# Fitting a nanobody to a bacterial DUF192 protein

The surface this nanobody covers is a patch of beta strands bordered by loops, where nonpolar side chains lie among charged ones. It belongs to our target, a bacterial DUF192 domain-containing protein. All structures and outcomes here are computed, not measured: binding changes reflect how a structure prediction model rates each variant's interface.

Target: MTMRFDAVVSVRFLQSAEGGRRTDIVGQVYACPLFVAGRVFACRVLLQEGRAVLGESYELPVAFLFPEDALAVANVGEGVSLWEGRTIARGRILRVAWRRLQE

Starting nanobody: QVQLQESGGGLEQPGGSLRLSCATSGVVSSIFVIGWYRQAPGKQRELVATFLVGGIKHYADFVEGRFTISRDNAKNTVYLQMNGLRPEDTAVYYCHALAYNPGSSPNAEYWGQGTQVTVSS

Predicted starting complex, target first:
């Protein structure tokens, strides 16, 4: 796996009864909007187990489409949610990675 | 499922303007990101601008306020207004969309065929 990532989030996927997805996510990469600090950014998350099961928690590497914009507000400990027309997962930023901003 | 068709490319002089269009058809309600990438000869494809659900717009730093992305929902069309064109903007511009695809991952990703923009000095 050679996907670069900008941050790691810890999130729990909501149950369907909580308003989450109707089905688990299957695949190694999932793209969605991510909300943090009152802002929204498009991202891809790496599903290391090849799936995300509703109701379960995961530590997910995240790559943003515009990493400089997202990393300006994505601080460790900030609350995050993943969105698919509605919130599908909630959690927080665990780690952020440095990226070269001038190159 | 979703089809993207670009138009509006062409030849322009430095400082000139072009308006690119990306007509979308098919199951367009599932799109959560739509925008533009570009690829110059010998370079990697790079993100230019996106329109995210909720009306949120993002632009690459190199745009420097010269381009504006917009959407006409009635026509299912996204536009890139390109002003202040420079020779380094010469590239093939691609419309790109990401759509939700419940029960399947990775998400559905769609690309147009591209439209050439050439800015000659």
């Amino acid at each position: 796996m050679t996907m670069r990532f900008d941050a790691v989030v810890s999130v729990r996927f909501l149950q369907s009864a909580e308003g989450g997805r109707r089905t688990d996510i299957v695949g190694q990469v999932y793209a969605c909007p991510l909300f943090v600090a009152g802002r929204v950014f498009a991202c891809r998350v790496l599903l290391q187990e090849g799936r995300a099961v509703l109701g379960e928690s995961y530590e997910l590497p995240v790559a943003f489409l515009f990493p400089e914009d997202a990393l300006a507000v994505a601080n460790v400990g900030e609350g995050v949610s993943l969105w698919e027309g509605r919130t599908i997962a909630r959690g927080r930023i665990l780690r952020v990675a440095w990226r070269r901003l001038q190159e | 499922q979703v089809q993207l068709q670009e138009s509006g490319g062409g030849l322009e002089q430095p400082g000139g303007s072009l308006r690119l269009s990306c007509a979308t058809s098919g199951v367009v309600s599932s799109i959560f990101v739509i925008g533009w990438y570009r690829q110059a000869p010998g370079k990697q494809r790079e993100l230019v601008a996106t329109f995210l659900v909720g009306g949120i717009k993002h632009y690459a730093d190199f745009v420097e306020g010269r381009f504006t992305i917009s959407r006409d929902n009635a026509k299912n069309t996204v536009y890139l207004q390109m002003n202040g064109l420079r020779p380094e903007d010469t590239a093939v511009y691609y419309c790109h969309a990401l759509a939700y695809n419940p029960g399947s991952s990775p998400n559905a990703e769609y690309w147009g065929q591209g439209t050439q923009v050439t800015v000659s000095s």

Numbering is sequential along each chain, with no antibody scheme applied.

All three binding loops take part at the start. In CDR1, Phe32 rests on the target's Ala31, Cys32 and Pro33. CDR2 covers target residues Val40 to Ala42, along with Phe66 and Trp83, while CDR3 reaches the target's Ala31, Arg44 and Glu84. Each round mutates the working design, meaning the best so far, and is compared with it.

## CDR2 and the neighbouring CDR3 loop

Round 1: What happens with V53I/S104G, in CDR2 and CDR3?

Prediction: Computed binding goes down sharply. The binder's Val53 originally leans on target Trp83, and its Ser104 grazes target Val26. Isoleucine adds bulk and glycine adds flexibility, but the variant cannot be placed reliably, and this round cannot separate their effects.

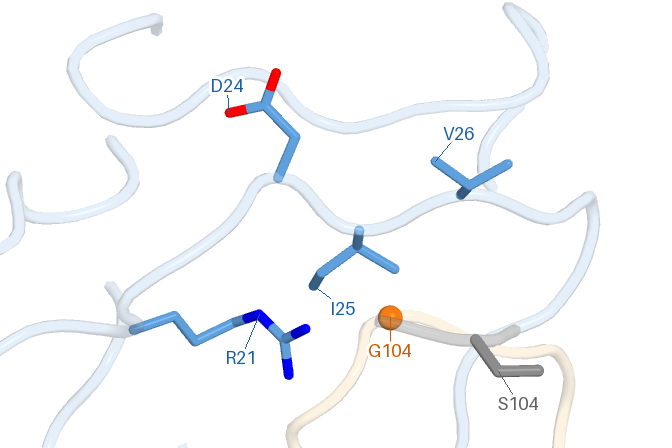
S104G near target Arg21, Asp24, Ile25 and Val26, with the old side chain gray, the new one orange and target residues blue. Throughout, dashed lines are the polar contacts of just the one model drawn; the text follows the consensus of the predictions, so the two can differ.

Round 2: How does H58W fare in CDR2?

Prediction: The variant is predicted to bind far more weakly. The binder's His58 fits against target Phe41, Phe66 and Asp69, a setting suited to a compact ring with polar atoms. Tryptophan may be too large, though there is no dependable pose to inspect.

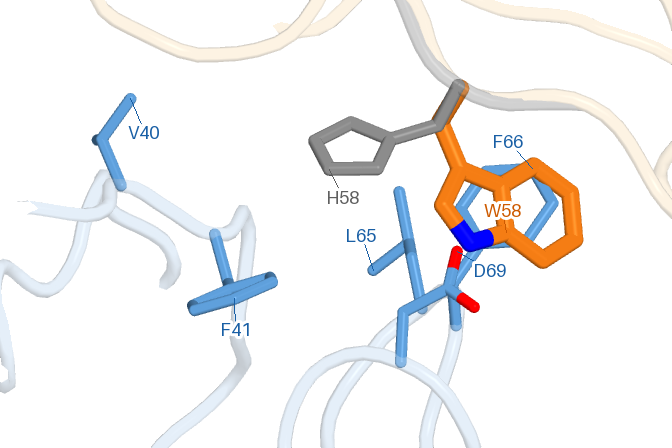
H58W laid onto the earlier pose, beside target Phe41, Phe66 and Asp69.

Round 3: What about V53I/Y100R, in CDR2 and CDR3?

Prediction: The pair comes out behind in the prediction. The binder's Tyr100 lies against target Pro33 and Glu84 and hydrogen-bonds to the Gly85 backbone. Arginine keeps only Glu84, adding a bond to its backbone, while Ile53 merely brushes target Trp83 and Gly85. The nanobody shifts, and its Phe32 leaves target Ala31 and Cys32 for Glu84.

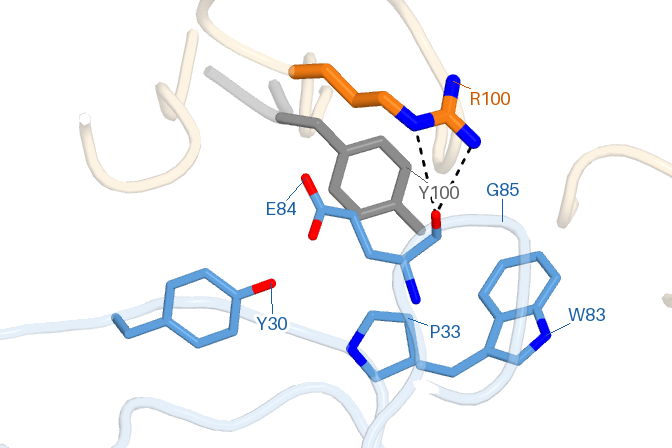
Y100R among target Pro33, Trp83, Glu84 and Gly85.

Round 4: What does L98M do near the base of CDR3?

Prediction: It is predicted to be harmless, with no clear gain, so Leu98 stays. Leucine only skims target Ala31 and Arg44, whereas the longer methionine settles against both and Leu65. Elsewhere, the binder's Pro106 gains contact with target Val26 and Gly27, and its His58 loses target Asp69. Extra contact need not mean better computed binding.

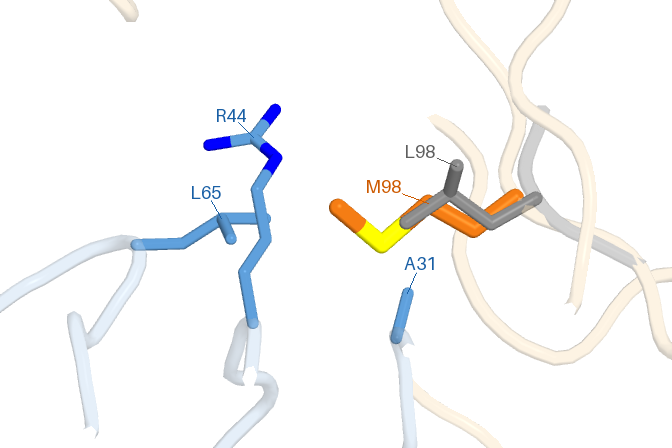
L98M beside target Ala31, Arg44 and Leu65.

Round 5: What does V53I do alone?

Prediction: Computed binding goes down. Valine's contact with target Trp83 gives way to an uncertain placement, suggesting little room for another carbon. The drop is smaller than in round 1, so S104G probably adds to the cost there. It resembles that of round 3, leaving the role of Y100R unclear.

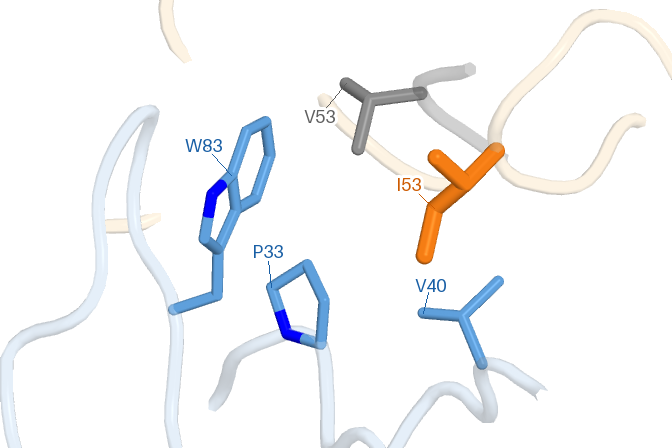
V53I near target Pro33, Val40 and Trp83.

Round 6: How does H58I/S105L, with new nonpolar side chains in CDR2 and CDR3, compare?

Prediction: It comes out far behind in the prediction, with no trustworthy pose. The binder's Ser105 has only a glancing contact with target Val26, while His58 is well engaged. Losing the histidine is a plausible cause, given round 2, but neither mutation is isolated.

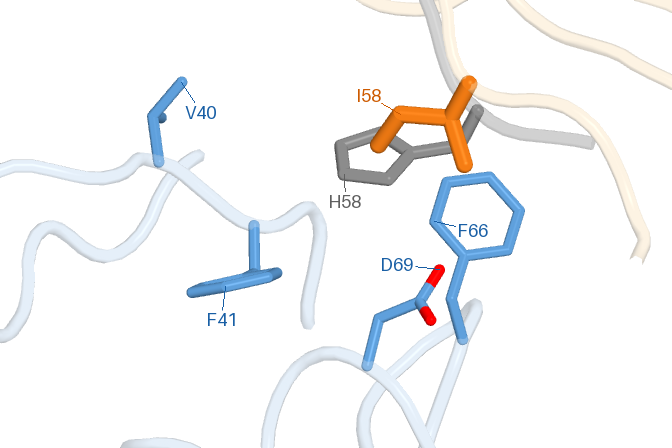
H58I beside target Val40, Phe41, Phe66 and Asp69.

## Around the target's Ala31 and Leu65

Round 7: What follows from I56S/N107T, in CDR2 and CDR3?

Prediction: The nanobody is predicted to bind more weakly. Its Ile56 covers target Val40, and its Asn107 sits against target Tyr30 and Ala31, hydrogen-bonding to the latter's backbone. Neither shorter replacement holds a lasting contact, and the binder's Leu52 slips off target Val40 and Phe41. Lost reach at either site could be responsible.

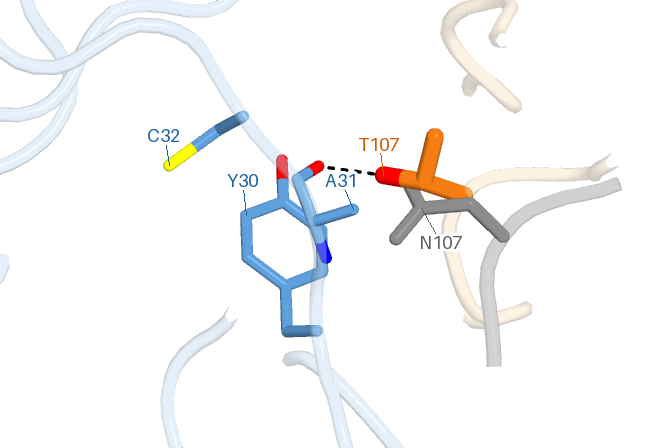
N107T next to target Tyr30, Ala31 and Cys32.

Round 8: How does L98Q fare in CDR3?

Prediction: Computed binding goes down steeply, and the model cannot settle on a pose. Although the binder's Leu98 hardly meets target Ala31 and Arg44, its identity matters. Since methionine is tolerated and the similarly sized glutamine is not, the position probably needs a nonpolar side chain.

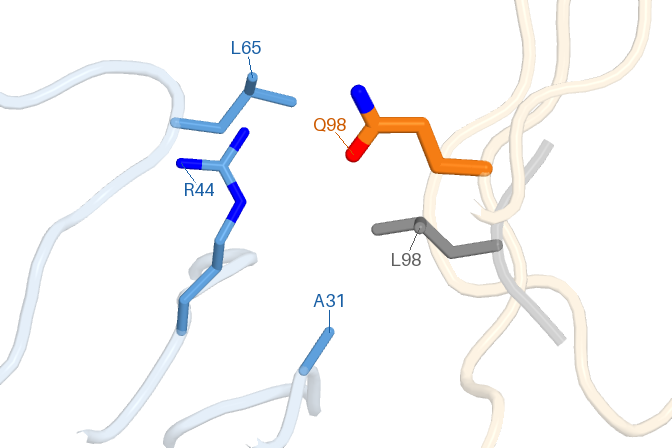
L98Q near target Ala31, Arg44 and Leu65.

Round 9: And N107D, which turns a CDR3 amide into an acid?

Prediction: It is predicted to be very harmful. Aspartate keeps asparagine's shape but lacks its side-chain hydrogen-bond donor. That may break the bond to the target's Ala31 backbone and leave a charge poorly solvated, though the variant's placement is too uncertain to confirm it.

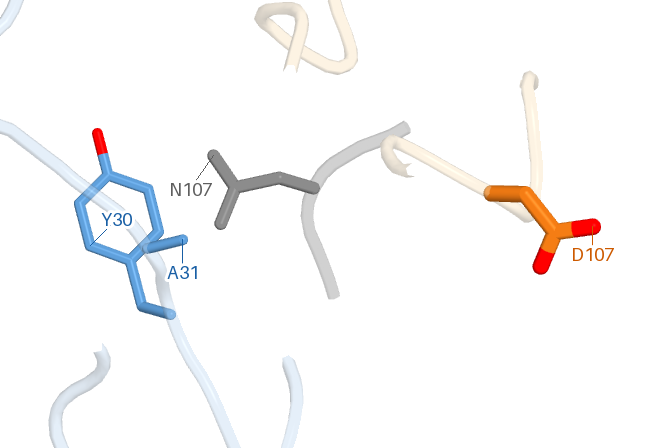
N107D laid onto the earlier pose, by target Tyr30 and Ala31.

Round 10: What does V33L do in CDR1?

Prediction: Computed binding goes up, and V33L joins the working design. The binder's Val33 only just reaches target Ala42 and Leu65, while leucine sits firmly against Leu65. Its extra length probably closes a gap between nonpolar surfaces without burying any polar group.

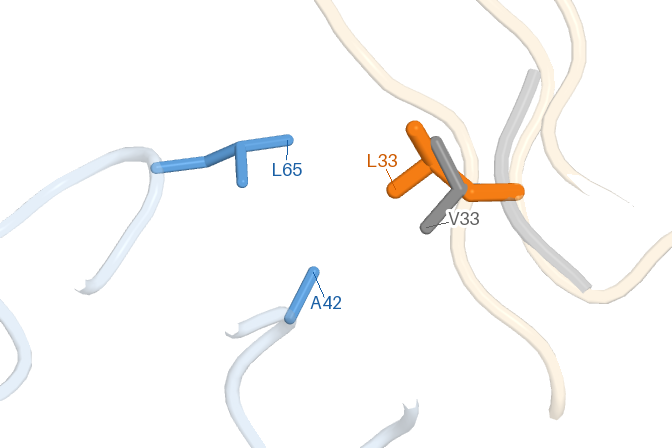
V33L beside target Ala42 and Leu65.

Round 11: What about F32K/N101W, in CDR1 and CDR3?

Prediction: This variant is predicted to bind much more weakly. Lysine replaces the ring covering target Ala31, Cys32 and Pro33 with a flexible, charged chain. Tryptophan adds bulk where the binder's Asn101 backbone bonds to target Arg21. Either could disrupt the fit, and no reliable pose emerges.

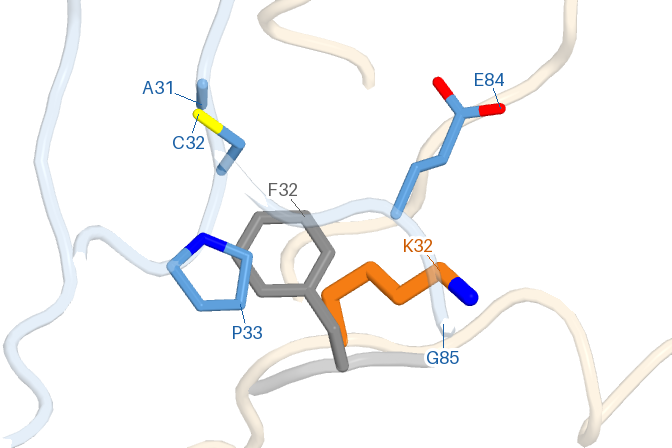
F32K laid onto the earlier pose, near target Ala31, Cys32 and Pro33.

## The CDR3 tip and the CDR2 flank

Round 12: How does T50S/S104G, trimming CDR2 and CDR3, turn out?

Prediction: It comes out behind in the prediction. Binder position 50 touches target Phe66 with either side chain. In the working design, Ser104 now lies against target Val26 with a hydrogen bond between their backbones, whereas glycine only grazes Val26 and Arg21. That loosening is the likelier cause, consistent with round 1.

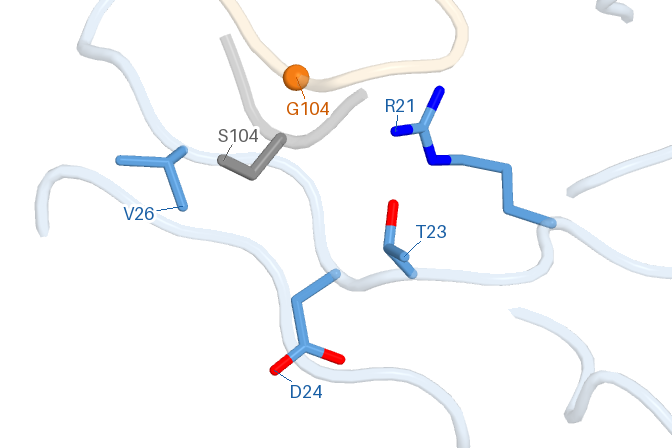
S104G near target Arg21, Thr23, Asp24 and Val26.

Round 13: What happens when Y100E/G103D adds acids to CDR3?

Prediction: Computed binding goes far down, and the binding mode becomes uncertain. The binder loses its ring against target Pro33 and Glu84, and gains a side chain where its Gly103 backbone bonds to target Arg21. Repulsion from Glu84 and strain in the loop are both possible.

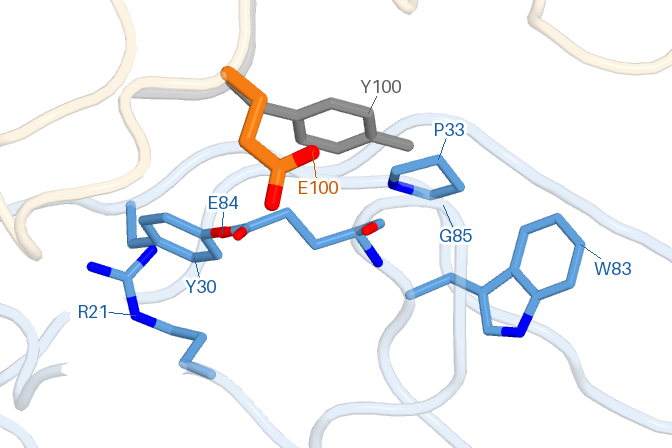
Y100E laid onto the earlier pose, beside target Pro33, Glu84 and Gly85.

Round 14: What does L52F/Y59R do within CDR2?

Prediction: The pair is predicted to be harmful. Phenylalanine keeps leucine's contacts with target Val40, Phe41 and Ala42 and adds Pro33, while arginine loses tyrosine's faint touch on target Phe66. The pose moves, taking the binder's framework Leu47 off target Leu65. That displacement may outweigh the added packing.

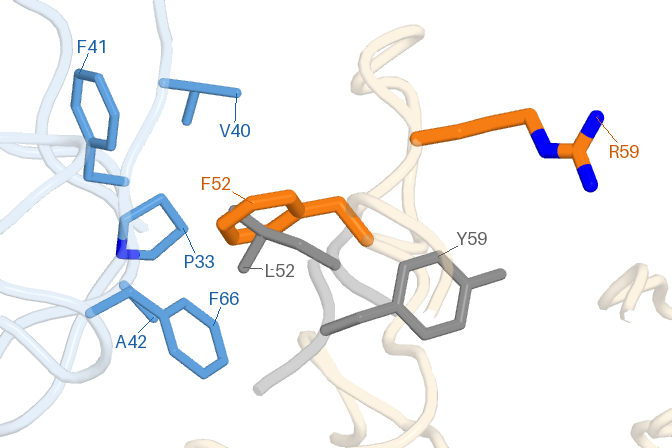
L52F/Y59R with target Pro33, Val40, Phe41, Ala42 and Phe66.

Round 15: How does P102D/S104T fare at the CDR3 tip?

Prediction: The variant is predicted to bind more tightly, and both mutations join V33L in the working design. The mutated sites themselves loosen: Pro102's backbone bond to target Thr23 and Ser104's to target Val26 give way to light touches.

Their neighbours gain, however. The binder's Ser105 now pairs backbones with target Val26, its Asn101 meets target Tyr30, and farther off its Leu33 reaches target Ala42. Meanwhile, Tyr100 loses its bond to target Gly85, and Asn107 leaves target Tyr30. Replacing a rigid proline may let the loop settle differently, but neither mutation can be credited alone.

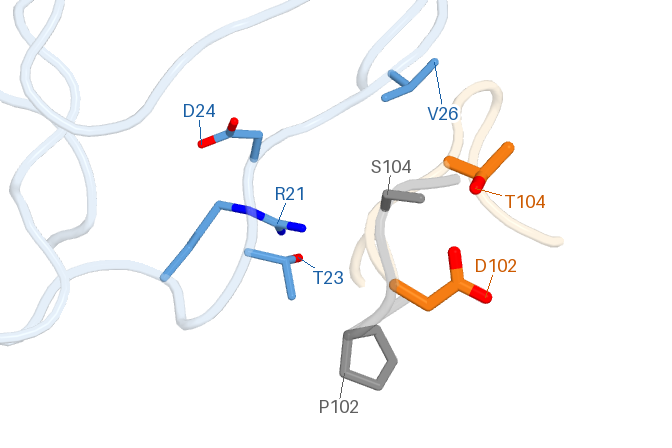
P102D/S104T near target Arg21, Thr23, Asp24 and Val26.

## The binder's Tyr100 and its neighbours

Round 16: What comes of Y100R/T104W in CDR3?

Prediction: It comes out far behind in the prediction. Arginine removes the ring resting on target Pro33 and Glu84, and bulky tryptophan replaces a threonine that just skims target Val26. Without a credible pose, the contacts cannot tell us which matters more.

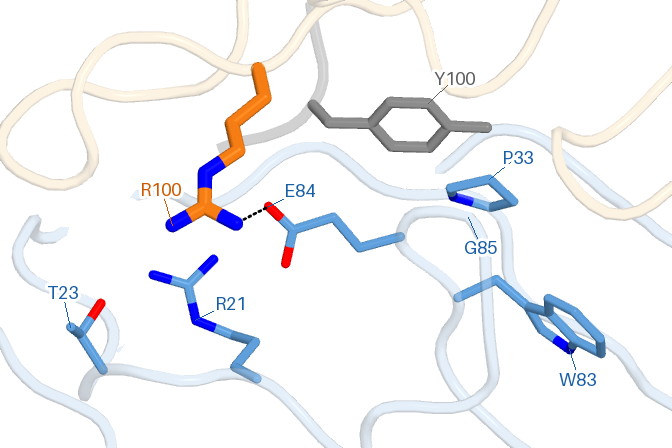
Y100R beside target Pro33, Trp83, Glu84 and Gly85.

Round 17: What about Y100H/D102E in the same loop?

Prediction: Computed binding goes down markedly. Histidine keeps target Glu84 but loses Pro33. The binder's Glu102 gains a backbone bond to target Thr23 and a salt bridge with Arg86, yet also approaches the negative Glu84. Backbone pairing with target Val26 passes from binder Ser105 to Thr104. Lost packing, repulsion or this rearrangement could outweigh the salt bridge.

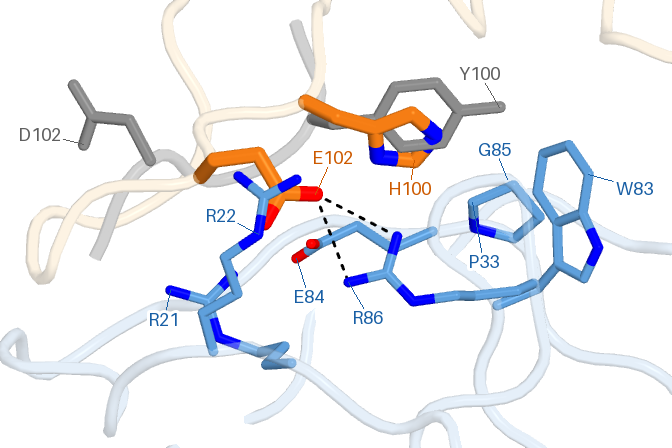
Y100H/D102E among target Arg21, Pro33, Glu84 and Arg86.

Round 18: How does D102N/G103Y affect the CDR3 tip?

Prediction: It is predicted to be strongly harmful. The binder's Asn102 makes no stable contact. Its Tyr103 lies on target Thr23 and Val26 and bonds to the Asp24 backbone, but glycine's backbone pairing with Val26 disappears. So do binder Ser105's contacts with target Val26, Gly27 and Val29. The ring's new contacts seem a poor trade for that network.

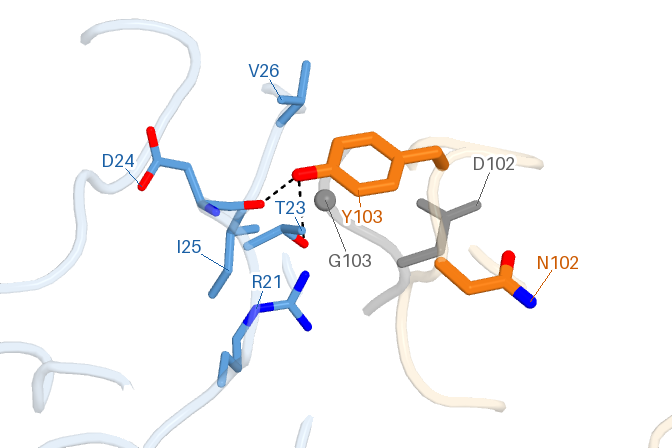
D102N/G103Y with the old binder laid onto the new pose, near target Thr23, Asp24 and Val26.

Round 19: What does Y100V do alone?

Prediction: The nanobody is predicted to bind far more weakly and cannot be positioned with confidence. Valine is nonpolar but probably too short to span target Pro33 and Glu84 as tyrosine does. This isolates the value of the binder's Tyr100, which the paired mutations only suggest.

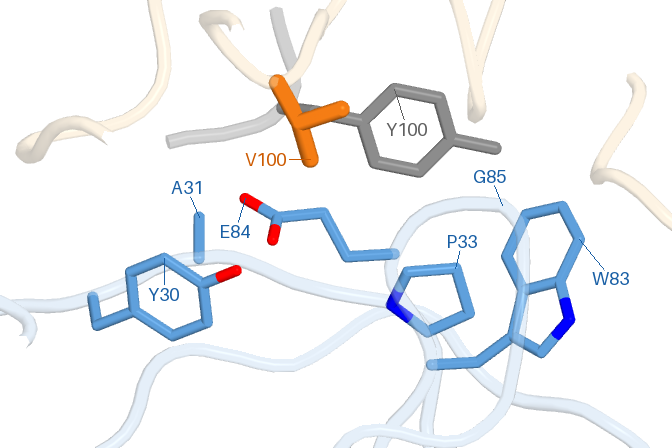
Y100V near target Pro33, Trp83, Glu84 and Gly85.

## The whole interface

The best design is V33L/P102D/S104T, from round 15. It comes out far ahead of the start in the prediction, with a confidently modelled interface.

Final nanobody: QVQLQESGGGLEQPGGSLRLSCATSGVVSSIFLIGWYRQAPGKQRELVATFLVGGIKHYADFVEGRFTISRDNAKNTVYLQMNGLRPEDTAVYYCHALAYNDGTSPNAEYWGQGTQVTVSS

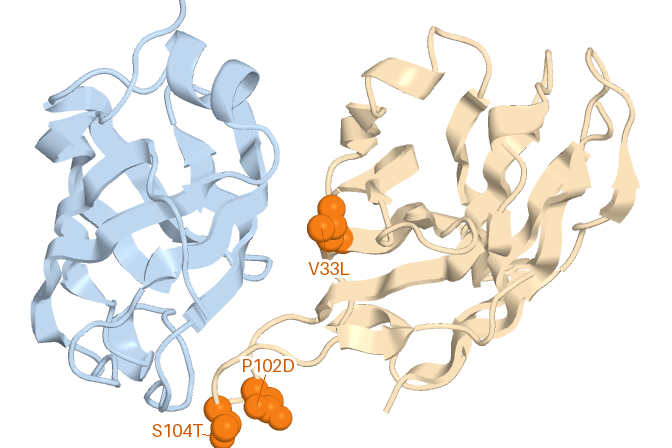
The final complex, with the target pale blue, the binder pale orange and side chains that differ from the start as orange spheres.

The predictions favor a closely fitted nonpolar centre. The binder's Phe32 and Tyr100 set aromatic rings against target Pro33, and its Leu33 reaches target Ala42 and Leu65. Framework Leu47 covers target Leu65 and Phe66, while the binder's Leu52, Val53 and Ile56 span the target's Val40 strand and Trp83. Size is specific to each binder site: leucine beats valine at 33, valine beats isoleucine at 53, and 98 accepts leucine or methionine.

Around that centre, they favor well-placed polar groups. The binder's His58 hydrogen-bonds to target Asp69, Asn101 to target Arg21 and Asn107 to the target's Ala31 backbone, while Glu109 forms a salt bridge with target Arg44. The CDR3 tip does best with Asp102 and Thr104 together, in a shape where Gly103 and Ser105 pair with the backbone of target Val26.

The predictions argue against tryptophan at binder position 58, glutamine at 98, valine at 100 and aspartate at 107. Less certainly, because the evidence comes from pairs, they disfavor glycine at 104 and bulky rings in the CDR3 tip. On this surface, a new contact appears most useful when it leaves the central packing in place and the loop paired with the target's backbone.